# A nanobody against a SWIM-type domain-containing protein

The target is a SWIM-type domain-containing protein from unclassified Caudoviricetes.

Target sequence: MFYTIKKNSENSDYKISSFNDYETHPNNTYELKVRGRAVYCNCPASRHACRHVQMYWRTKEQSLLDKPNLIDFTNNSEMIVKPIKAFIVE

Starting nanobody, numbered sequentially along the chain: QVQLQESGGGSVQAGGSLKLSCAASGRTSDIFQFGWFRQAPGQDREFVATIFWSGRPGYADSVKGRFTISRDNAKNTGYLQMNSLKPEDTAVYYCAARDLEDFDYYGFSFYWGQGTQVTVSS

Predicted complex (target, then binder):
């Protein structure tokens, strides 16, 4: 499973979409709300720790939040973030 | 746009090995993902293996431990090493690839090769 992270055009919030490895369309899309130093995800696992919030912080750590990015995990453990040129449609 | 050229197909006896190659050409973009799919007569095309730019591989259960996918990013080429081949591996094998510049939020489609025949005899 790989992911995309993209900034919303109207605010400081972000969208994360998940993809199965060989599928052409996303499984789910979740929203991250950023309020100061707090980040909230609307996914079902939000109150138990959320990997989507980790994706936000890793993307921010690399100064890539102003771009759409692909996110993948090497050998199912290491999170890798790669900028992409653009989304065509939101 | 991306063109995919497959090679390495052929006939072998059961227990034999083949290595498939898939060279991507066209515009100078990073190939996000290589994949291999196969189709036997009268069956739907099925997933075999995939590899991402991260180096993370994925396999169908039917080929785990026998097939190894790899890629050479400098050459934009994907490879499928097929060991311990069985007659049920007989199919047309299709290379597939996804390019970073063709990403669409609502979809992320594969480019497809023409296919290469793999025949495994008893």
């Amino acid at each position: 499973m790989f992911y995309t992270i993209k900034k919303n055009s109207e605010n400081s919030d972000y969208k994360i979409s998940s993809f199965n490895d060989y599928e052409t369309h996303p499984n789910n899309t979740y929203e991250l709300k950023v309020r100061g130093r707090a980040v909230y995800c609307n996914c079902p696992a939000s109150r138990h720790a959320c990997r989507h919030v980790q994706m936000y912080w890793r993307t921010k750590e690399q100064s890539l939040l102003d771009k759409p990015n692909l996110i993948d995990f090497t050998n199912n453990s290491e999170m890798i973030v790669k900028p992409i040129k653009a989304f065509i449609v939101e | 746009q991306v063109q995919l050229q497959e090679s390495g197909g052929g006939s072998v006896q059961a227990g034999g090995s083949l290595k498939l190659s898939c060279a991507a050409s066209g515009r100078t973009s990073d190939i996000f993902q290589f994949g291999w799919f196969r189709q036997a007569p009268g069956q739907d095309r099925e997933f075999v293996a995939t590899i991402f730019w991260s180096g993370r591989p994925g396999y169908a259960d039917s080929v785990k431990g026998r097939f190894t996918i790899s890629r050479d990013n400098a050459k934009n080429t994907g490879y499928l090493q097929m060991n311990s081949l069985k007659p049920e591996d007989t199919a047309v094998y299709y290379c597939a690839a996804r390019d970073l510049e063709d990403f669409d939020y609502y979809g992320f489609s594969f480019y497809w090769g023409q296919g290469t025949q793999v025949t495994v005899s008893s």

All structures here are computer models, and the binding outcomes drawn from them are predictions, not measurements.

## CDR2 and the aromatic contacts

What happens when the binder has arginine in place of Ser54 and proline in place of Arg56? The calculation strongly disfavors the pair and finds no reliable pose. Ser54 normally hydrogen-bonds to the target's Asp72, while Arg56 forms salt bridges with its Asp21 and Asp72. Proline cannot supply that charge, and arginine may be too long for position 54.

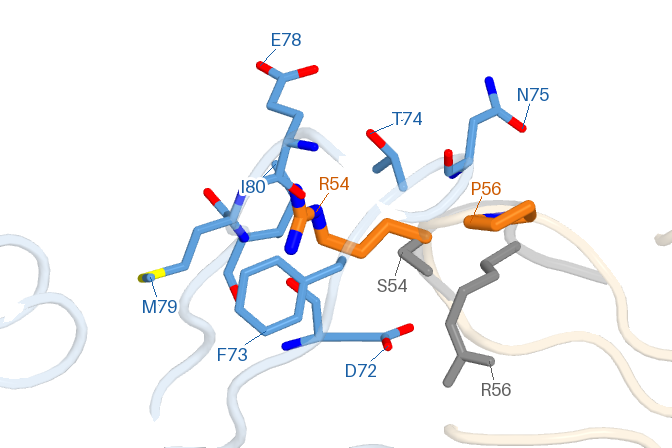
Arg54 and Pro56 overlaid on the earlier pose near target Asp72 and Phe73, with old side chains gray, new ones orange and the target blue. The close-ups each come from a single predicted structure, whose polar contacts are dashed; some don't hold up in repeat predictions, and the text doesn't count them.

What about arginine in place of Ser54 with glutamate in place of Arg98? This scores far below the starting design, with no dependable pose. Arg98 lies against the target's Phe2 and donates hydrogen bonds to the backbone of its Asp21 and Glu23. Glutamate cannot donate these, though the other swap may share the blame.

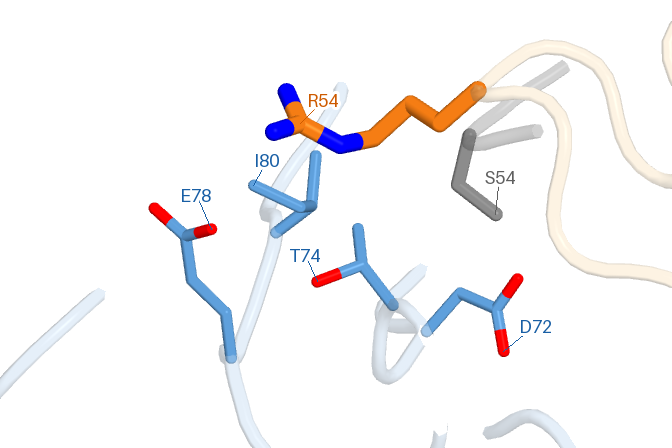
Arg54 overlaid on the earlier pose, near target Asp72 and Ile80.

How does the binder fare with glycine in place of Phe52 and isoleucine in place of Phe110? It is much less likely to bind, by the model, which cannot place it confidently. Phe52 rests on the target's Phe2 and Asp21, and Phe110 on its Tyr22 and Thr24, so losing both rings probably sacrifices buried surface.

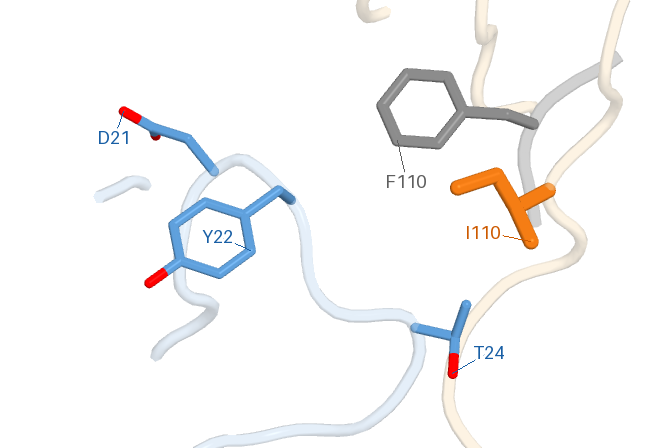
Isoleucine in place of Phe110, beside target Tyr22 and Thr24.

In CDR3, what follows from aspartate in place of Tyr105 and tyrosine in place of Gly107? The predicted effect is strongly negative, leaving the pose uncertain. Tyr105 only grazes the target around Phe87, and Gly107 its Thr24. Such light contacts do not explain the result; the loop's shape may matter.

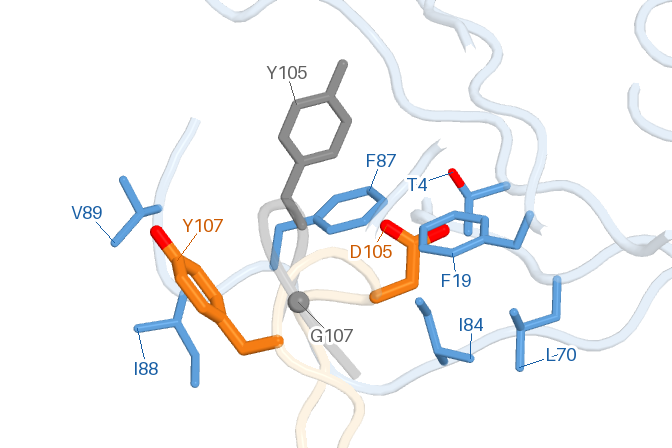
Asp105 and Tyr107 overlaid on the earlier pose, near target Phe19 and Phe87.

The next step puts leucine in place of Phe32 and isoleucine in place of Phe110; what results? A poorer predicted binder. Leu32 keeps the target's Phe2 but loses its Leu70, while Ile110 still meets its Tyr22 and Thr24 and adds Glu23. Despite new contacts with Tyr22, the binder's Gln33, Arg56 and Arg98 lose their polar bonds to target Asp21, a plausible cost.

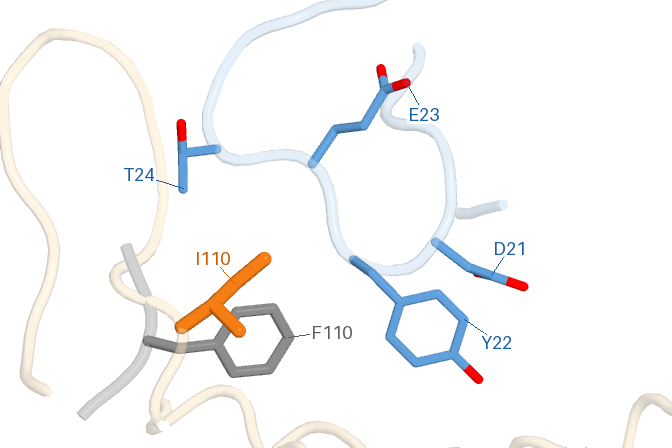
Isoleucine in place of Phe110, beside target Tyr22, Glu23 and Thr24.

And leucine in place of Arg98 with serine in place of Tyr105? This scores far below the starting design and yields no trustworthy pose. Leucine could cover the target's Phe2 but cannot reproduce arginine's hydrogen bonds to the target backbone. The lost Tyr105 ring may also count.

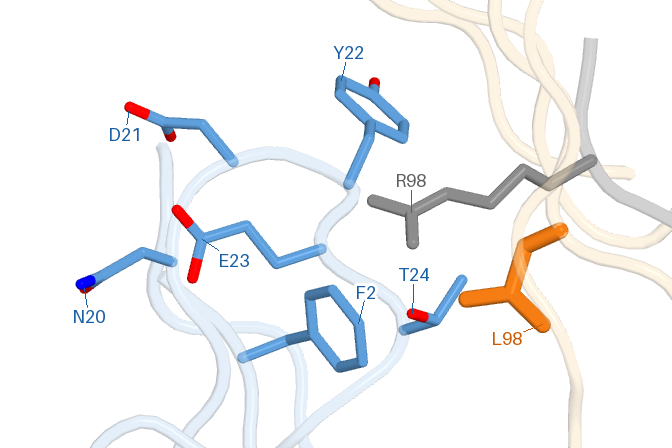
Leucine in place of Arg98, near target Phe2, Asp21 and Glu23.

## The target's Asp21 and the CDR3 loop

What comes of arginine in place of Thr50 and valine in place of Leu100? The calculation favors this pair, which becomes the working design. Thr50 hardly reaches the target's Asp21, whereas the long, positive Arg50 forms a salt bridge with it as Arg56 gives up its own. Val100 only brushes the target's Leu70 and Lys82, where leucine sat snugly. The binder's framework also gains contacts, Phe37 with target Tyr22 and Phe47 with target Asp21. The new bridge is a plausible cause, but neither swap is tested alone.

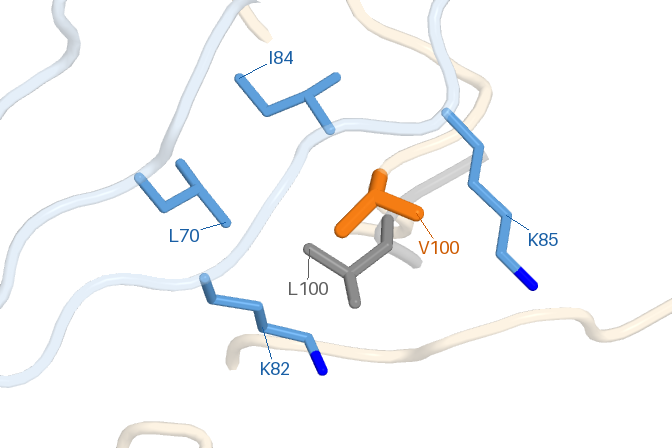
Valine in place of Leu100, near target Leu70, Lys82 and Ile84.

On this background, what do threonine in place of Pro57 and tyrosine in place of Gly107 do? The predicted effect is negative. Neither residue at position 57 has a lasting target contact. Tyr107 reaches the target's His25, but neighboring Phe108 loses the target's Thr4, suggesting that the added bulk disturbs the loop.

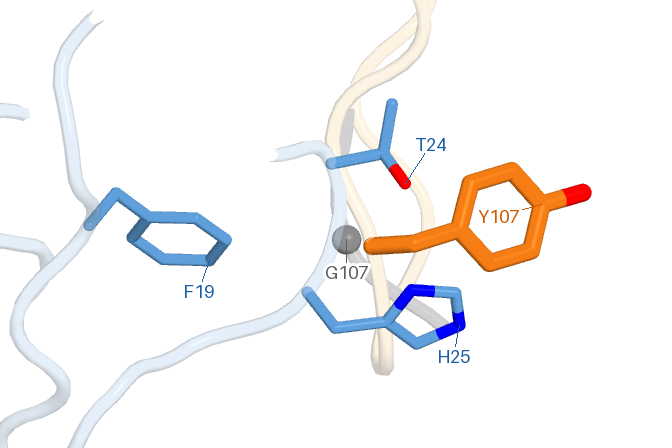
Tyrosine in place of Gly107, near target Phe19, Thr24 and His25.

What of proline in place of Asp30 and tyrosine in place of Phe108? The result is a much poorer predicted binder, without a settled pose. Proline cannot keep Asp30's salt bridge to the target's Lys82. Phe108 nestles among the target's Phe2, Thr4, Phe19 and Leu70, a largely nonpolar site that may resist a hydroxyl.

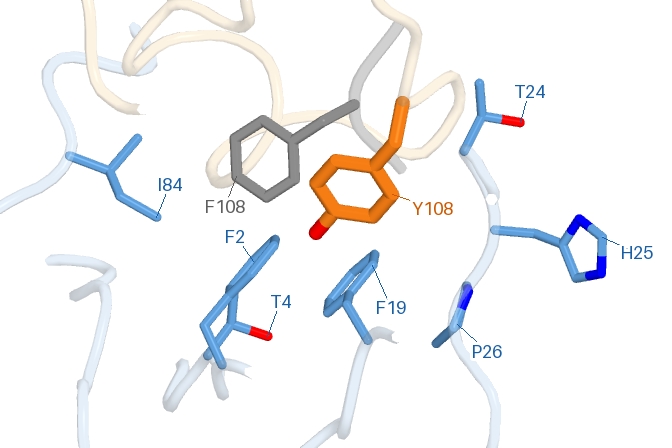
Tyr108 overlaid on the earlier pose, near target Phe2, Thr4 and Phe19.

How do isoleucine in place of Phe52 and asparagine in place of Tyr106 compare? They score below the working design. Asn106 makes closer contact than tyrosine with the target's His25, including a backbone hydrogen bond. Ile52, however, leaves the target's Met1 and Phe2 for its Asp72, probably a worse partner for a hydrocarbon side chain.

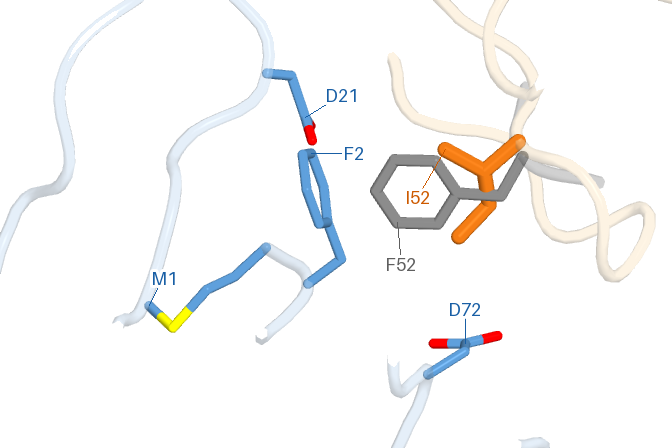
Isoleucine in place of Phe52, near target Met1, Phe2 and Asp72.

What changes with glutamine in place of Arg56 and alanine in place of Tyr106? The prediction is essentially unchanged, so the working design stays. Gln56 still touches the target's Asp72, but the salt bridge and a hydrogen bond to its Met1 backbone disappear. Arg50 gains a hydrogen bond to target Thr74, perhaps compensating. Ala106, like tyrosine, merely skims the target.

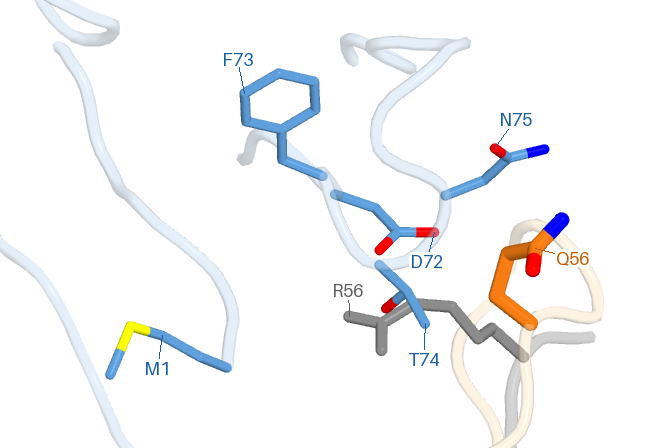
Glutamine in place of Arg56, near target Met1, Asp72 and Thr74.

What about tyrosine in place of Phe103 and aspartate in place of Tyr106? This variant is more likely to bind, by the model, and becomes the working design. The ring at 103 keeps the target's Ile84 while trading its Lys6 for Pro68. Asp106 turns a marginal position into a salt bridge with that same Lys6. The charge pairing plausibly helps, although the swaps cannot be credited separately.

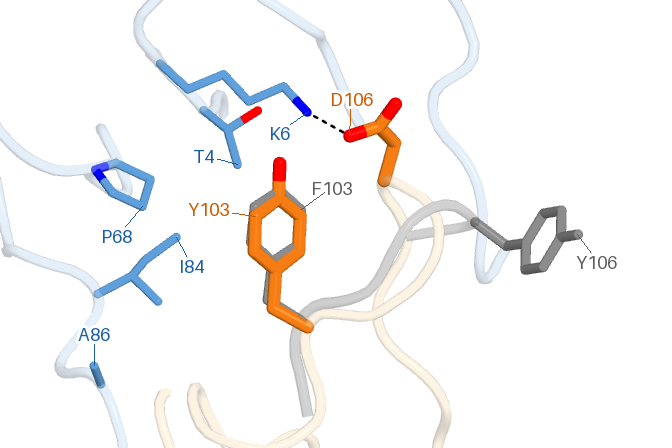
Tyr103 and Asp106, near target Lys6, Pro68 and Ile84.

What follows from phenylalanine in place of Arg56 and tryptophan in place of Phe108? The calculation strongly disfavors them, and the pose becomes unreliable. Phe56 cannot pair with the target's Asp72, but the earlier glutamine variant tolerated losing that charge. Bulk is a likelier problem, either here or where Phe108 fits against the target's Phe2 and Phe19.

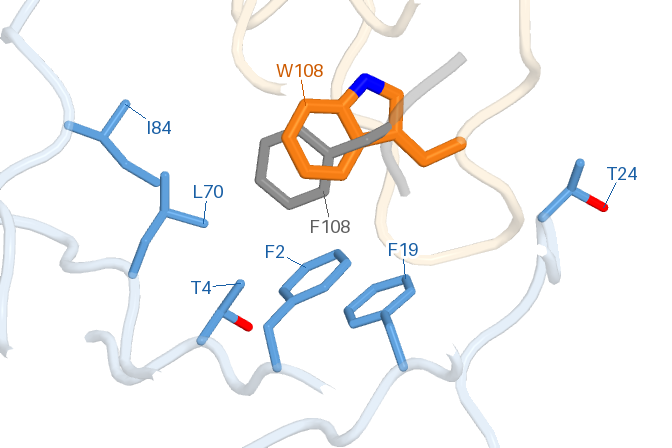
Tryptophan in place of Phe108, near target Phe2, Phe19 and Leu70.

What if the starting residues return, with threonine in place of Arg50 and leucine in place of Val100? The predicted effect is strongly negative. The pose shifts, neither residue keeps a steady contact, and the salt bridges to the target's Asp21 and Lys82 vanish. Together, Arg50 and Val100 appear to hold this design in position.

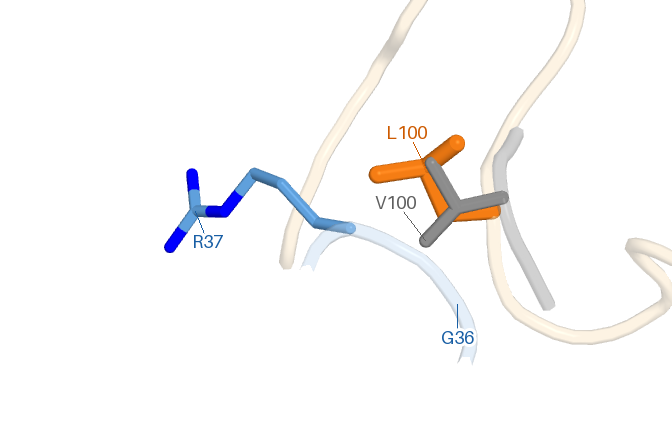
Leucine in place of Val100, with the old binder overlaid on the new pose near target Gly36 and Arg37.

## CDR1 and the target's Phe87

How do tryptophan in place of Phe52 and tyrosine in place of Glu101 fare? They score far below the working design, with no convincing pose. Phe52 fits against the target's Met1 and Phe2, and Glu101 against its Phe87. Either larger side chain could crowd its site.

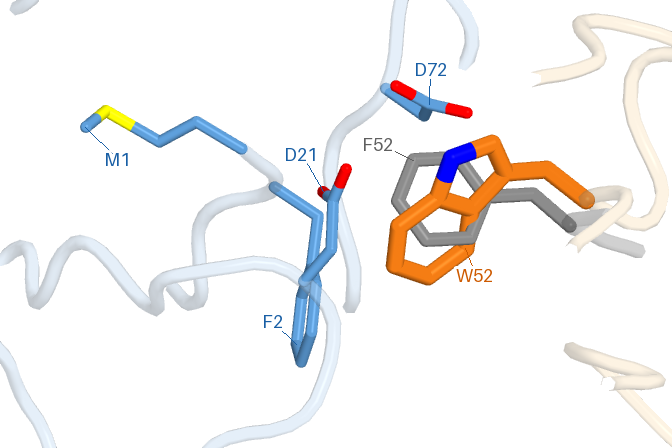
Tryptophan in place of Phe52, near target Met1, Phe2 and Asp21.

And arginine in place of Gln33 with arginine in place of Glu101? Binding is much less likely, by the model, and no clear pose emerges. Gln33 hydrogen-bonds to the backbone of the target's Asp21. Arginine there could crowd the binder's Arg50 and Arg98, while Arg101 reverses the charge beside target Phe87.

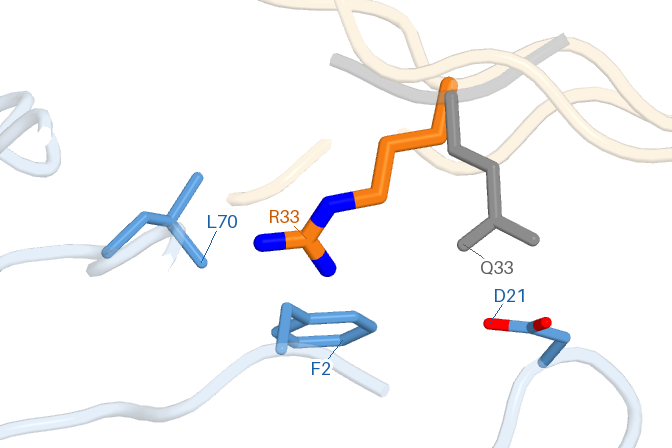
Arg33 overlaid on the earlier pose, near target Phe2, Asp21 and Leu70.

What results from tyrosine in place of Phe32 and lysine in place of Glu101? A much poorer predicted binder, again without a secure pose. The new hydroxyl may suit the target's nonpolar Phe2 and Leu70 badly. Every variant replacing Glu101 fares badly, hinting that it matters beyond its contact with target Phe87, though each carries another swap.

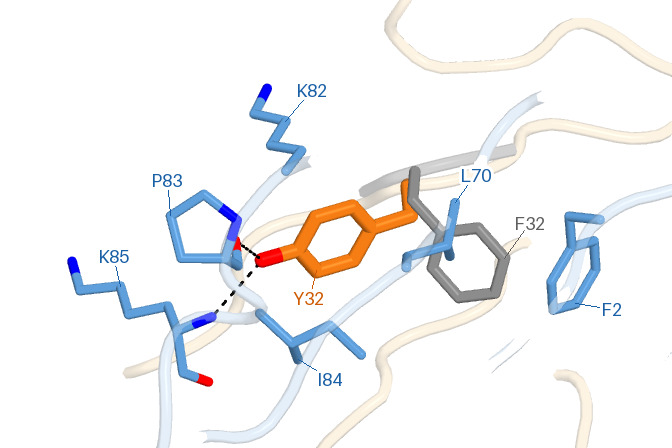
Tyrosine in place of Phe32, near target Phe2, Leu70 and Lys82.

What do leucine in place of Arg27 and isoleucine in place of Phe110 bring? The calculation strongly disfavors them. Leu27 loses a faint contact with the target's Phe87. Ile110 extends from the target's Tyr22 to its Glu23 and Thr24, but binder Phe47 loses Tyr22, and Gln33 loses its bond to target Asp21. Tyr22 instead meets binder residues 33 to 35, an apparently unhelpful rearrangement.

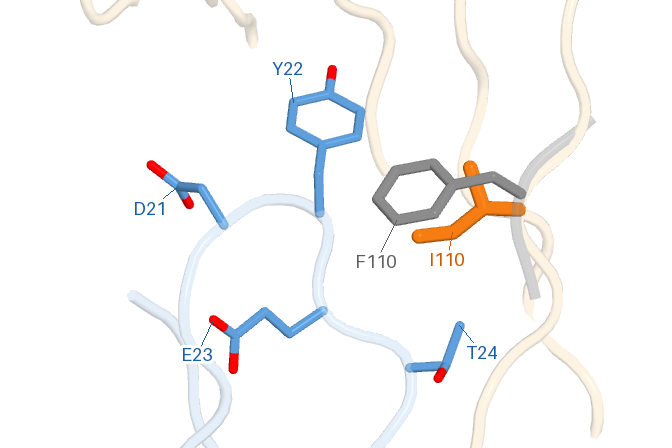
Isoleucine in place of Phe110, near target Asp21, Tyr22 and Thr24.

What about serine in place of Asp30 and isoleucine in place of Phe32? They score about level with the working design, which is retained. Ser30 gives up the salt bridge to the target's Lys82, while Ile32 keeps its Phe2 and Leu70 and adds Phe87. The binder's Trp53 also gains target Phe2 and Phe87, so nonpolar contact may offset the lost bridge.

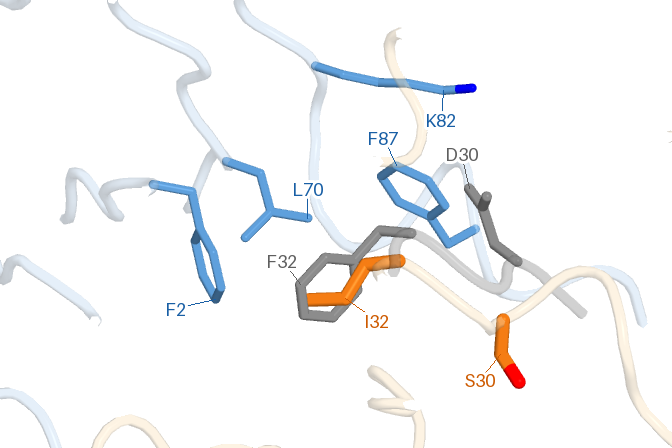
Ser30 and Ile32, near target Phe2, Leu70, Lys82 and Phe87.

## The interface as a whole

The best design carries Arg50, Val100, Tyr103 and Asp106. It is a far better predicted binder than the start, with a moderately confident modeled interface.

Final sequence: QVQLQESGGGSVQAGGSLKLSCAASGRTSDIFQFGWFRQAPGQDREFVARIFWSGRPGYADSVKGRFTISRDNAKNTGYLQMNSLKPEDTAVYYCAARDVEDYDYDGFSFYWGQGTQVTVSS

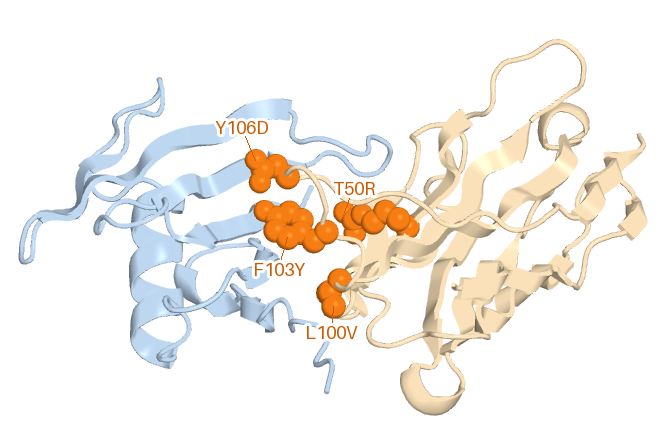
The final complex, with the target pale blue, the binder pale orange and the changed side chains as orange spheres.

The predictions favor nonpolar cover over the target's Phe2, Phe19 and Leu70, supplied by binder Phe32, Phe52, Trp53 and Phe108, with Phe37, Phe47 and Phe110 around target Tyr22. They favor matched charges: Arg50 against target Asp21, accompanied by Val100, and Asp106 against target Lys6, accompanied by Tyr103. Hydrogen-bond donors at binder positions 33 and 98 meet the target's backbone, and a small donor at 54 meets its Asp72. The salt bridges from binder Asp30 and Arg56 appear more negotiable.

Because every swap comes paired, the cautions remain inferences. The predictions argue against resizing the binder's Phe52, enlarging Ser54, Gly107 or Phe108, putting isoleucine at 110, or replacing Arg98, Glu101 or Tyr105.